A methionine side chain, flexible and oily, lies on one of the strands of the target, an XVIPCD domain-containing protein from Xanthomonadaceae. These strands and their neighboring loops form the site for an antibody Fv. Every structure and outcome here is computed, so the verdicts reflect predicted interfaces and no measured affinity.

Target sequence: MPGREHPLFEQAMRGLDKLGPEAGGYRNDDEKERIAGALALSAQESTPPLKEIHDVVASKVNGNLFAVWTNPGNNMDMMHTNVDKAQAVNQPLPDSLARLDVAAQNNAQQQDQDQQQAQNRNASAARMA

Starting Fv: VH: EVQLVESGGGLVQPGGSLRLSCAASGFDLELPDTHWVRQAPGKGLEWVSAIEWLSDTTYYADSVKGRFTISRDNSKNTLYLQMNSLRAEDTAVYYCARGLFRGDSNSQILLVWGQGTLVTVSS VL: DIQMTQSPSSLSASVGDRVTITCQASQDISNYLNWYQQKPGKAPKLLIYDATTLQTGVPSRFSGSGSGTDFTFTISSLQPEDIATYYCQQGYEYPVTFGQGTKVEIK

A model of the two together, with the target as the first chain:
């Protein structure tokens, strides 16, 4: 299925493996994949998008899961996104993977605009400041 | 830029109340543990209170338990310290601090500090 | 509660001298010991965390060592800008606690 090889999906899957089924809100591999798809998509749709998912952590007071990126060069600098476990476990994996795939295709079509990446990093730094 | 700015300090009489604010920018307060630390004039650092990341769990130094309340308003990205039944020994500069985020960490490392706000409790 | 005992309370040294500060915890805290620098009128600044790890942007003349209950902070070659009070802090458990501080001055 396209999109399973997307780095954000693989990183979300690894984060959910570490977190475990109880805290992660999944009962089996199918549910885990749906939650990972929802997390990866949320990370990609963030403004700015998360570059990677380094950690997946769970709220202790509600049903939210958080995907977290921490800048390897500056541990003060971090970004995160969240999903609701109950919604994420019911989000069909094919829908999430298709939306990840569309974003990858759109980025490929904008190869001539590589300098937009520098602008996006500057906007990201301004938000974090 | 990651930044913390305290406000709300001032002169208050013993038995009075004051609420301190700490406005965060460049990061969301919800994720790392956040702390209040105070320093009486000419003295060392004394930890006061913390609120746990992704949680409503709070912790207090024995010297302030029952009198102080830490809270966080995520919609305003602001940490608060409600101080009641103030005493002369509460006179200090109050700093807010943000912990270092580590996904598997239980340890408390106070990474980002504000510049502090002065509270004076005096007749 | 974990008590942190710092030694000495103050010291005077010349530029270029090696400076050593010790910190002792009242119980085993593994490596969850942090060091802060505070200059007059300023907020504390994290220098070292987890006993030995240098925070980003901190000069390499600063170092830390130890584990368990006994910890050491070293400035290998004291510079004029290192005039400050230095604090250790255990991050092992709540309540968080600090040492009483060490004031470092230049002769």
């Amino acid at each position: 299925m396209p999109g399973r090889e997307h780095p954000l999906f693989e990183q979300a899957m690894r984060g959910l493996d570490k977190l475990g089924p109880e805290a992660g809100g999944y009962r089996n591999d199918d549910e885990k994949e749906r939650i990972a798809g929802a997390l990866a998509l949320s990370a990609q749709e963030s403004t700015p998008p998360l570059k990677e998912i380094h950690d997946v952590v769970a709220s202790k007071v509600n049903g939210n899961l958080f995907a977290v990126w921490t800048n390897p060069g500056n541990n003060m600098d971090m970004m995160h996104t969240n999903v609701d476990k109950a919604q994420a476990v019911n989000q069909p994996l094919p829908d999430s993977l298709a939306r990840l795939d569309v974003a990858a295709q759109n980025n490929a079509q904008q190869q001539d605009q590589d300098q937009q990446q520098a602008q996006n990093r500057n906007a990201s730094a301004a938000r974090m400041a | 830029e990651v930044q913390l700015v305290e406000s709300g300090g001032g002169l208050v009489q013993p038995g009075g109340s004051l609420r301190l604010s700490c406005a965060a920018s460049g990061f969301d307060l919800e994720l790392p543990d956040t702390h209040w630390v105070r320093q009486a004039p000419g003295k060392g650092l004394e930890w006061v209170s913390a609120i746990e990341w992704l949680s409503d769990t709070t912790y207090y130094a024995d010297s302030v338990k029952g009198r102080f309340t830490i809270s966080r308003d995520n919609s305003k990205n602001t940490l608060y310290l409600q101080m009641n039944s103030l005493r002369a020994e509460d006179t200090a500069v109050y700093y807010c601090a943000r912990g270092l985020f580590r996904g598997d960490s239980n340890s408390q490392i106070l990474l980002v500090w504000g510049q502090g706000t002065l509270v004076t409790v005096s007749s | 509660d974990i008590q942190m005992t710092q030694s000495p309370s103050s010291l005077s040294a010349s530029v270029g001298d090696r400076v050593t500060i010790t910190c002792q915890a009242s119980q085993d805290i593994s490596n969850y010991l942090n060091w802060y620098q505070q200059k007059p009128g300023k907020a504390p600044k994290l220098l070292i965390y987890d006993a030995t790890t240098l925070q980003t942007g901190v000069p390499s003349r600063f170092s830390g060592s130890g584990s368990g209950t006994d910890f050491t902070f070293t400035i290998s070659s004291l510079q004029p800008e290192d005039i400050a009070t230095y604090y250790c802090q255990q991050g092992y458990e709540y309540p968080v606690t600090f040492g009483q501080g060490t004031k470092v001055e230049i002769k």

Numbering is sequential along each chain, including VH and VL. Each candidate is made from the incumbent, the best design so far, and compared with it.

## Candidate 1: VH 27 and VL 49

What happens with VH F27->Y / VL Y49->S? F27, in CDR-H1, has no steady contact with the target, and framework Y49 only grazes target N75.

Result: The pair is predicted to weaken binding and is dropped. Y27 reaches target M78, while S49 makes no lasting contact. Hydrogen bonds from VH D28 to target H80 and from VL Q55 to target N75 disappear. These losses may outweigh the gain, though neither mutation can be singled out.

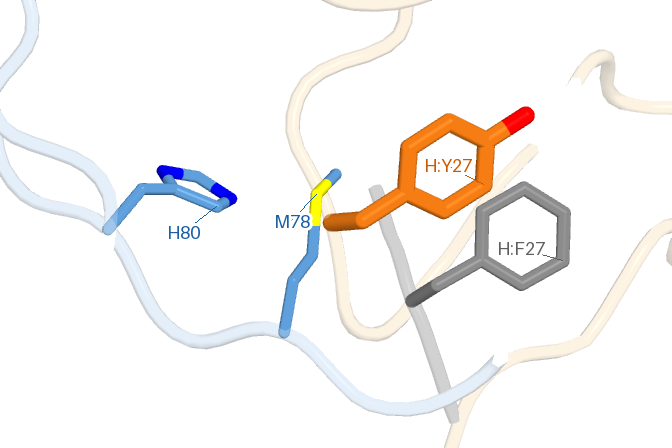
VH F27->Y is shown near target M78 and H80, with the old side chain gray, the new one orange and target residues blue. These views use one predicted model apiece and draw its polar contacts as dashes; the text follows the consensus of the predictions, so the two can differ.

## Candidate 2: VH 111 and VL 55

How does VH L111->V / VL Q55->H fare? L111, in CDR-H3, rests against target loop residues N75 and M76, and Q55, in CDR-L2, hydrogen-bonds to N75.

Result: This candidate is far less likely to bind, by the model. The shorter V111 reaches only M76, and H55 brushes N75 without the hydrogen bond. Loosening N75 from both chains at once is a plausible cause.

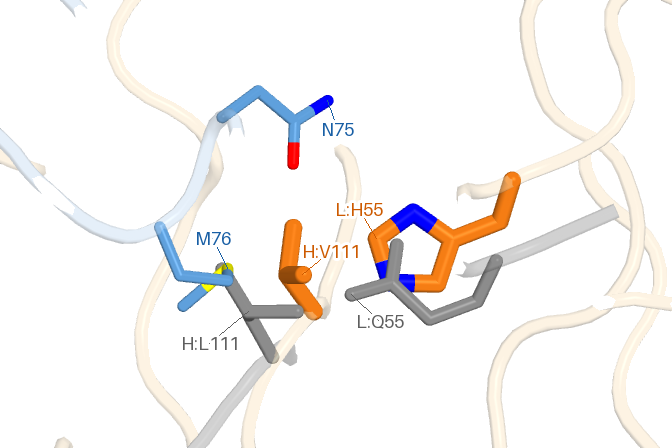
VH L111->V / VL Q55->H is shown with target N75 and M76.

## Candidate 3: VH 26 and 101

What follows from VH G26->A / F101->G? G26 makes no steady target contact, whereas the CDR-H3 ring of F101 lies across target D55, V57, V68 and M78.

Result: The change is computed to be strongly unfavorable, and no reliable pose emerges. Stripping the ring from a largely nonpolar patch is the likelier cause, but this pair cannot exclude an effect of A26.

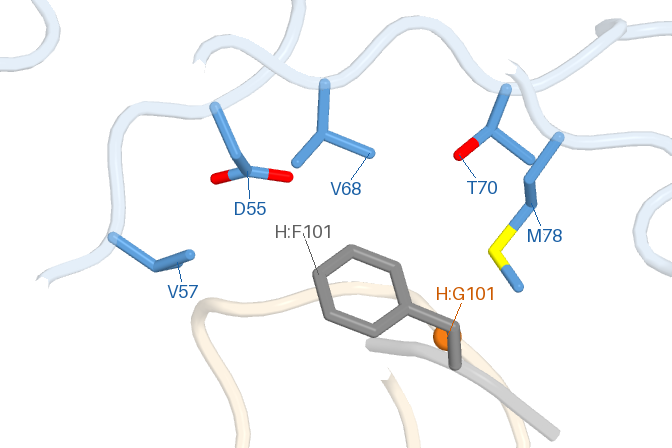
VH F101->G is shown with target D55, V57, V68, T70 and M78.

## Candidate 4: VH 111

What does VH L111->I do? The leucine touches target N75 and M76.

Result: Predicted binding is essentially unchanged, and the starting design remains the incumbent. I111 keeps the same contacts, suggesting that an equally large nonpolar side chain serves despite its different branching.

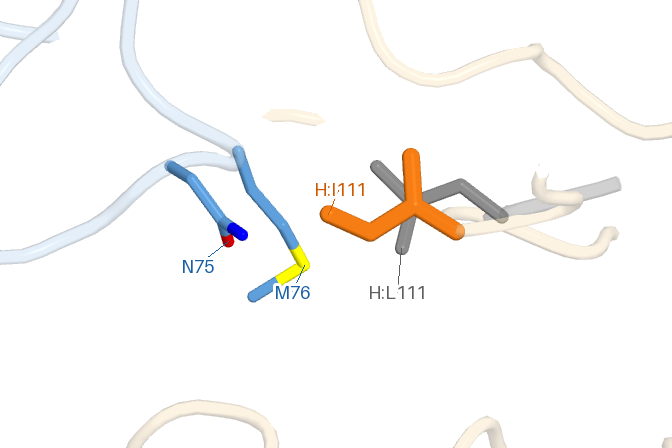
VH L111->I is shown beside target N75 and M76.

## Candidate 5: VH 101

How does VH F101->S compare? The phenylalanine covers target D55, V57, V68 and M78.

Result: Serine is predicted to weaken binding greatly. It just skims M78, and VH D28 loses its hydrogen bond to target H80. New contacts from VH L54 to target V57 and A58 do not compensate. A small polar residue probably leaves the nonpolar patch uncovered, which also fits the glycine outcome.

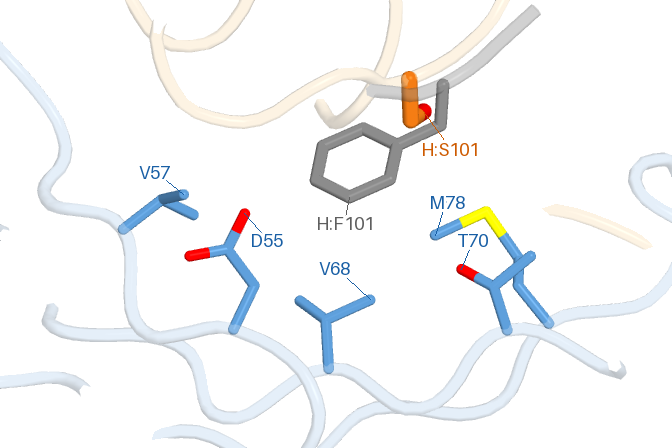
VH F101->S is shown against target D55, V57, V68, T70 and M78.

## Candidate 6: VH 55

What is the effect of VH S55->E? This CDR-H2 serine sits against target K60, which also forms a salt bridge with VH E52.

Result: By the model, the candidate is much less likely to bind, and it cannot be placed with confidence. No contacts are available to explain this. Although glutamate could pair with lysine, it may be too large here, or add too much negative charge near VH E52 and D56.

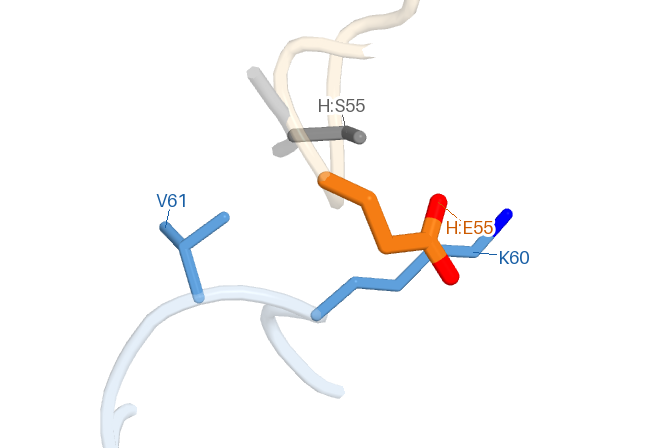
VH S55->E, laid onto the earlier design's pose, is shown with target K60 and V61.

## Candidate 7: VH 53

Where does VH W53->K lead? The tryptophan, in CDR-H2, leans on target V57.

Result: The mutation is predicted to strengthen binding, and this candidate becomes the incumbent. K53 has no steady target contact, but its neighbor VH L54 now reaches target V57 and A58. Removing the bulky ring may let the leucine settle against the strand, so the benefit looks indirect.

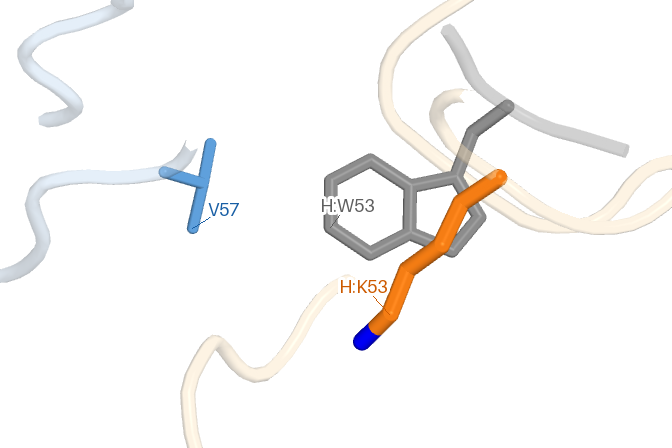
VH W53->K is shown near target V57.

## Candidate 8: VH 100 and 111

With K53 carried forward, what does VH L100->P / L111->Y bring? Both leucines touch target N75, and L111 also meets M76.

Result: Together they are computed to be unfavorable. Y111 retains the leucine's contacts, but P100 leaves N75. VH F101 loses target D55 and V57, and VH D28 no longer rests on target H80, although VH E30 gains a hydrogen bond to target N62. Proline may distort the loop beside F101, but its effect is not isolated.

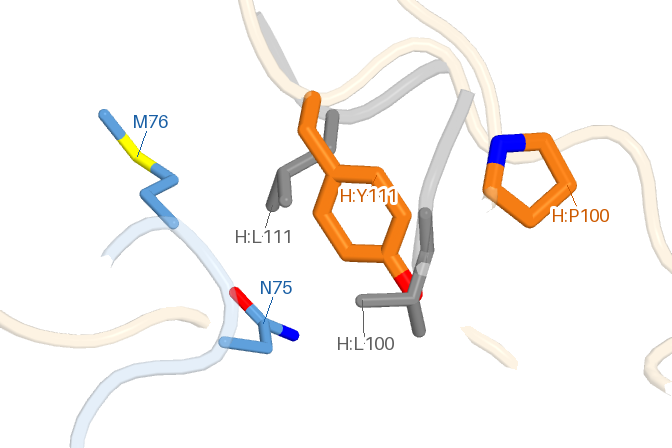
VH L100->P / L111->Y is shown with target N75 and M76.

## Candidate 9: VH 101

What comes of VH F101->Y? The existing ring contacts target D55, V57, V68 and M78.

Result: The model makes this candidate less likely to bind, so it is set aside. Y101 hydrogen-bonds to D55 and keeps V68 and M78, but gives up V57. VH L54 loses target A58, and VH R98 loses its hydrogen bond to the backbone of target M76. In this setting, the added hydroxyl may shift the fit more than its bond repays.

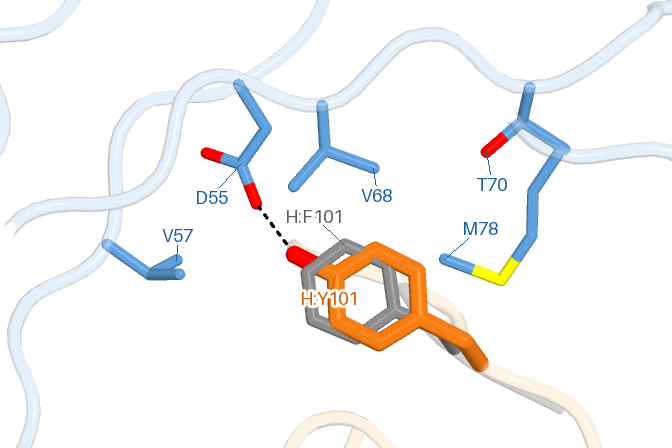
VH F101->Y is shown with target D55, V57, V68, T70 and M78.

## Candidate 10: VH 103

How does the interface respond to VH G103->S? This CDR-H3 glycine makes only glancing contact with target D55 and V57.

Result: The mutation is computed to be neutral and is not kept. S103 sits against D55 and hydrogen-bonds to it, while VH E30 bonds to target N62. Such bonds may do little more than replace bonds to water.

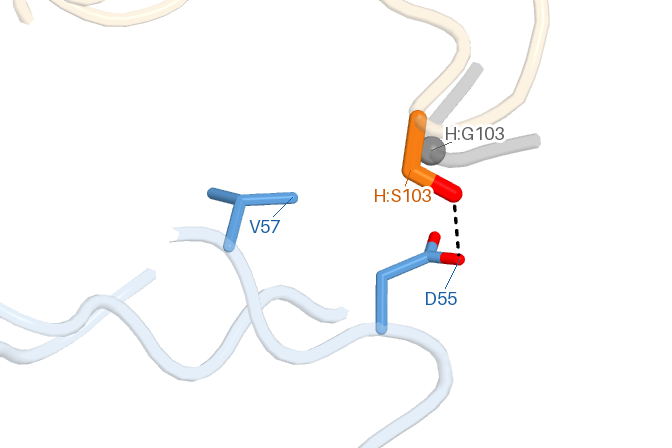
VH G103->S is shown beside target D55 and V57.

## Candidate 11: VH 98

What happens with VH R98->W? The CDR-H3 arginine donates a hydrogen bond to the backbone of target M76.

Result: The candidate is about as likely to bind as the incumbent, by the model. W98 has no steady target contact, VH L31 loses target M78, and VH V112 loses M76. Meanwhile VH F27 meets target H80, VL T56 meets target N74, and VH E30 bonds to target N62. These shifts may cancel, and the arginine's bond appears dispensable.

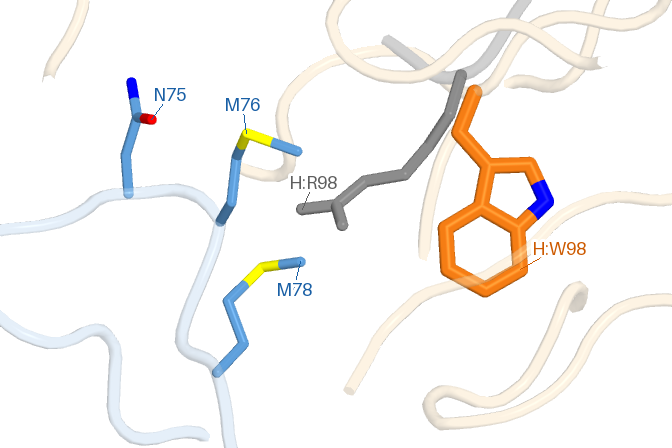
VH R98->W is shown with target N75, M76 and M78.

## Candidate 12: VH 31 and 111

What about VH L31->H / L111->W? L31, in CDR-H1, nestles among target F66, V68, M78 and H80, while L111 touches target N75 and M76.

Result: A large weakening of binding is predicted, with no dependable pose. Polar histidine may suit the mostly nonpolar surroundings of position 31 poorly, or tryptophan may crowd the target loop. The pair leaves both explanations open.

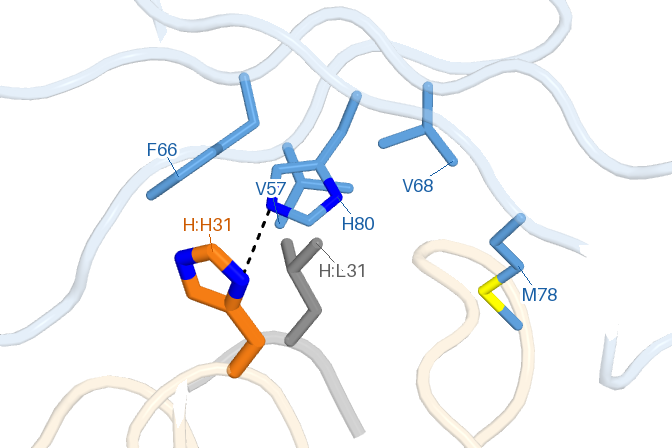
VH L31->H is shown with target V57, F66, V68, M78 and H80.

## Candidate 13: VH 31

How does VH L31->I fare? The leucine contacts target F66, V68, M78 and H80.

Result: Predicted binding holds about level, and the incumbent stays. I31 loses V68 but keeps the rest, and VH P32 now touches M78. Similar nonpolar bulk seems sufficient here.

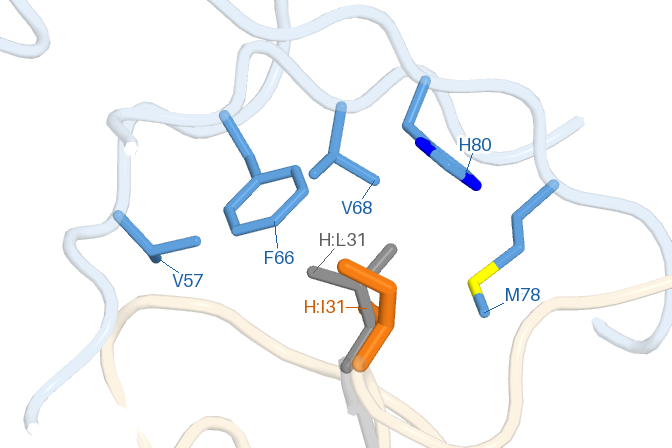
VH L31->I is shown among target V57, F66, V68, M78 and H80.

## Candidate 14: VH 103 and 111

What does VH G103->T / L111->Y do? G103 grazes target D55 and V57, and L111 lies against target N75 and M76.

Result: The computed effect is neither favorable nor unfavorable. T103 hydrogen-bonds to D55 as VH F101 loses that contact, and Y111 keeps only M76, which VH R98 and V112 release. VH E30 bonds to target N62 and N64, and VH D28 reaches target F66. Gains and losses apparently balance. That Y111 is tolerated here casts further suspicion on the proline in candidate 8.

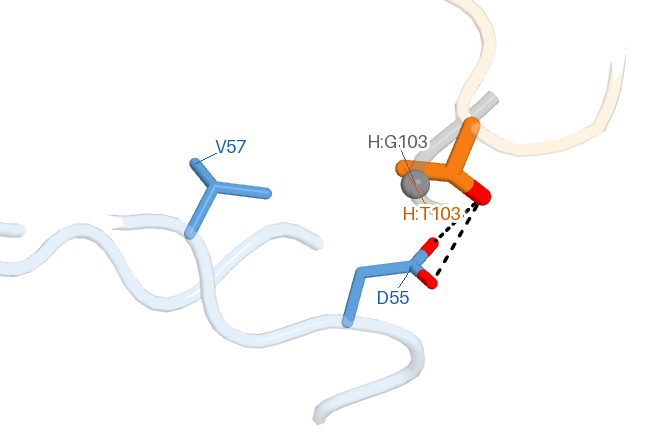
VH G103->T is shown with target D55 and V57.

## Candidate 15: VH 32 and 101

What follows from VH P32->F / F101->Y? P32, in CDR-H1, has no steady target contact in the incumbent, and F101 spans target D55, V57, V68 and M78.

Result: The pair is computed to be favorable and joins K53 in the new incumbent. F32 lies against M78, while Y101 hydrogen-bonds to D55 and contacts V68, T70 and M78. VH D28 gains target F66 and a backbone hydrogen bond to target H80, and VH E30 bonds to target N62. VH L31 lets go of M78, VH L111 of target N75, and VH R98 of the target M76 backbone.

Tyrosine alone was predicted to weaken binding in candidate 9, so adding F32 reverses that outcome. Its ring may cover M78 better, or removing proline may let CDR-H1 adjust. F32 is untested alone, so whether it needs Y101 is unknown.

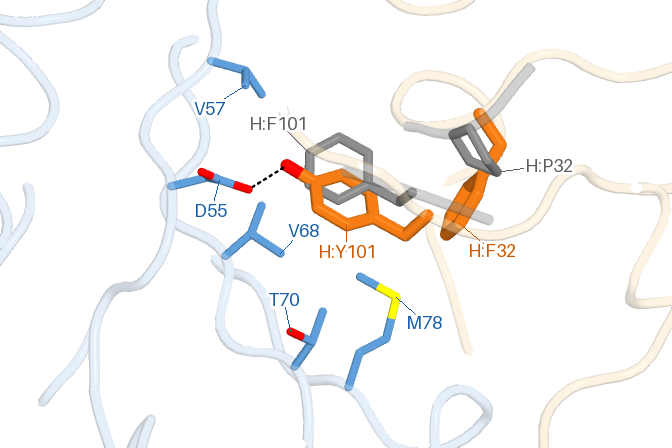
VH P32->F / F101->Y is shown with target D55, V57, V68, T70 and M78.

## Candidate 16: VH 28 and 31

How does VH D28->H / L31->I compare? D28 touches target F66 and H80 and hydrogen-bonds to H80 through its backbone. L31 meets target F66, V68 and H80.

Result: No clear change in binding is predicted, and neither mutation is kept. H28 preserves the aspartate's contacts, while I31 again loses V68. A backbone bond needs no particular side chain, which may explain the tolerance at position 28.

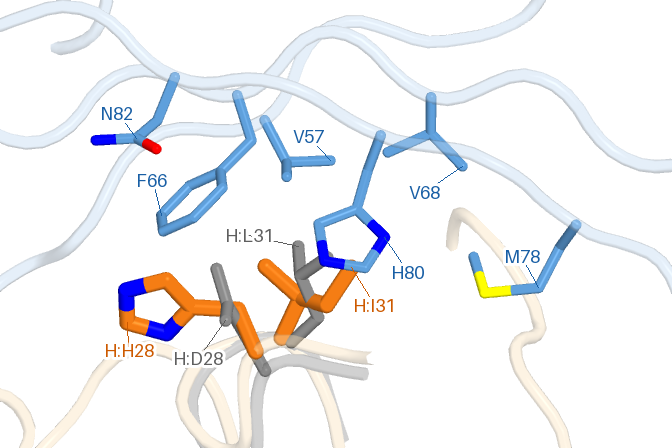
VH D28->H / L31->I is shown with target V57, F66, V68, M78, H80 and N82.

## Candidate 17: VH 29 and 31

What is the effect of VH L29->I / L31->I? L29 has no steady target contact, and L31 sits against target F66, V68 and H80.

Result: By the model, binding is about equally likely, so the incumbent stands. I29 also stays clear of the target, and I31 keeps F66 and H80 but not V68. Both swaps preserve size and nonpolar character, probably disturbing little.

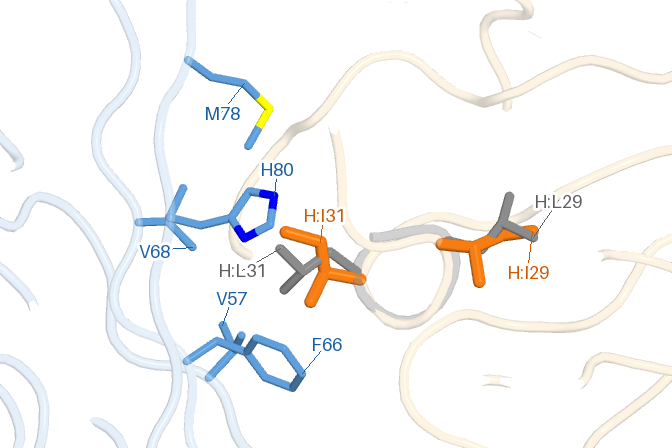
VH L29->I / L31->I is shown with target V57, F66, V68, M78 and H80.

## What the target favors

The best design is candidate 15, carrying VH P32->F / W53->K / F101->Y. It has a confidently predicted interface and, by the model, is far more likely to bind than the starting Fv.

Final sequence: VH: EVQLVESGGGLVQPGGSLRLSCAASGFDLELFDTHWVRQAPGKGLEWVSAIEKLSDTTYYADSVKGRFTISRDNSKNTLYLQMNSLRAEDTAVYYCARGLYRGDSNSQILLVWGQGTLVTVSS VL: DIQMTQSPSSLSASVGDRVTITCQASQDISNYLNWYQQKPGKAPKLLIYDATTLQTGVPSRFSGSGSGTDFTFTISSLQPEDIATYYCQQGYEYPVTFGQGTKVEIK

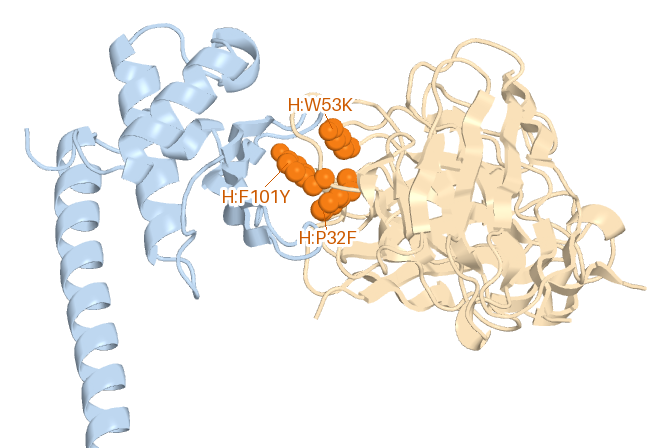
The whole final complex is shown with the target pale blue, the binder pale orange and the side chains that differ from the start as orange spheres.

The predictions favor nonpolar cover over the target's strands. VH 101 needs an aromatic ring against target V68 and M78, with tyrosine favored over phenylalanine only in the design that also has VH F32. Leucine or isoleucine suits VH 31, beside target F66 and H80. VH L54 covers target V57, A58, S59 and F66, with lysine preferred to tryptophan next door at VH 53.

Around this core, the favored design engages target K60 through the VH E52 salt bridge, a backbone bond from VH L54 and the small VH S55. VH E30 hydrogen-bonds to target S59, N62 and N64. VH L100 and VL Q55 hold target N75, while VH 111 meets target M76 and accepts leucine or isoleucine.

The predictions argue against a small residue at VH 101 and glutamate at VH 55. They also disfavor VH P100, H31, V111 and W111 and VL H55, as well as VH Y27 with VL S49, though these appear only in pairs. Extra hydrogen bonds to target D55 bring no predicted gain by themselves.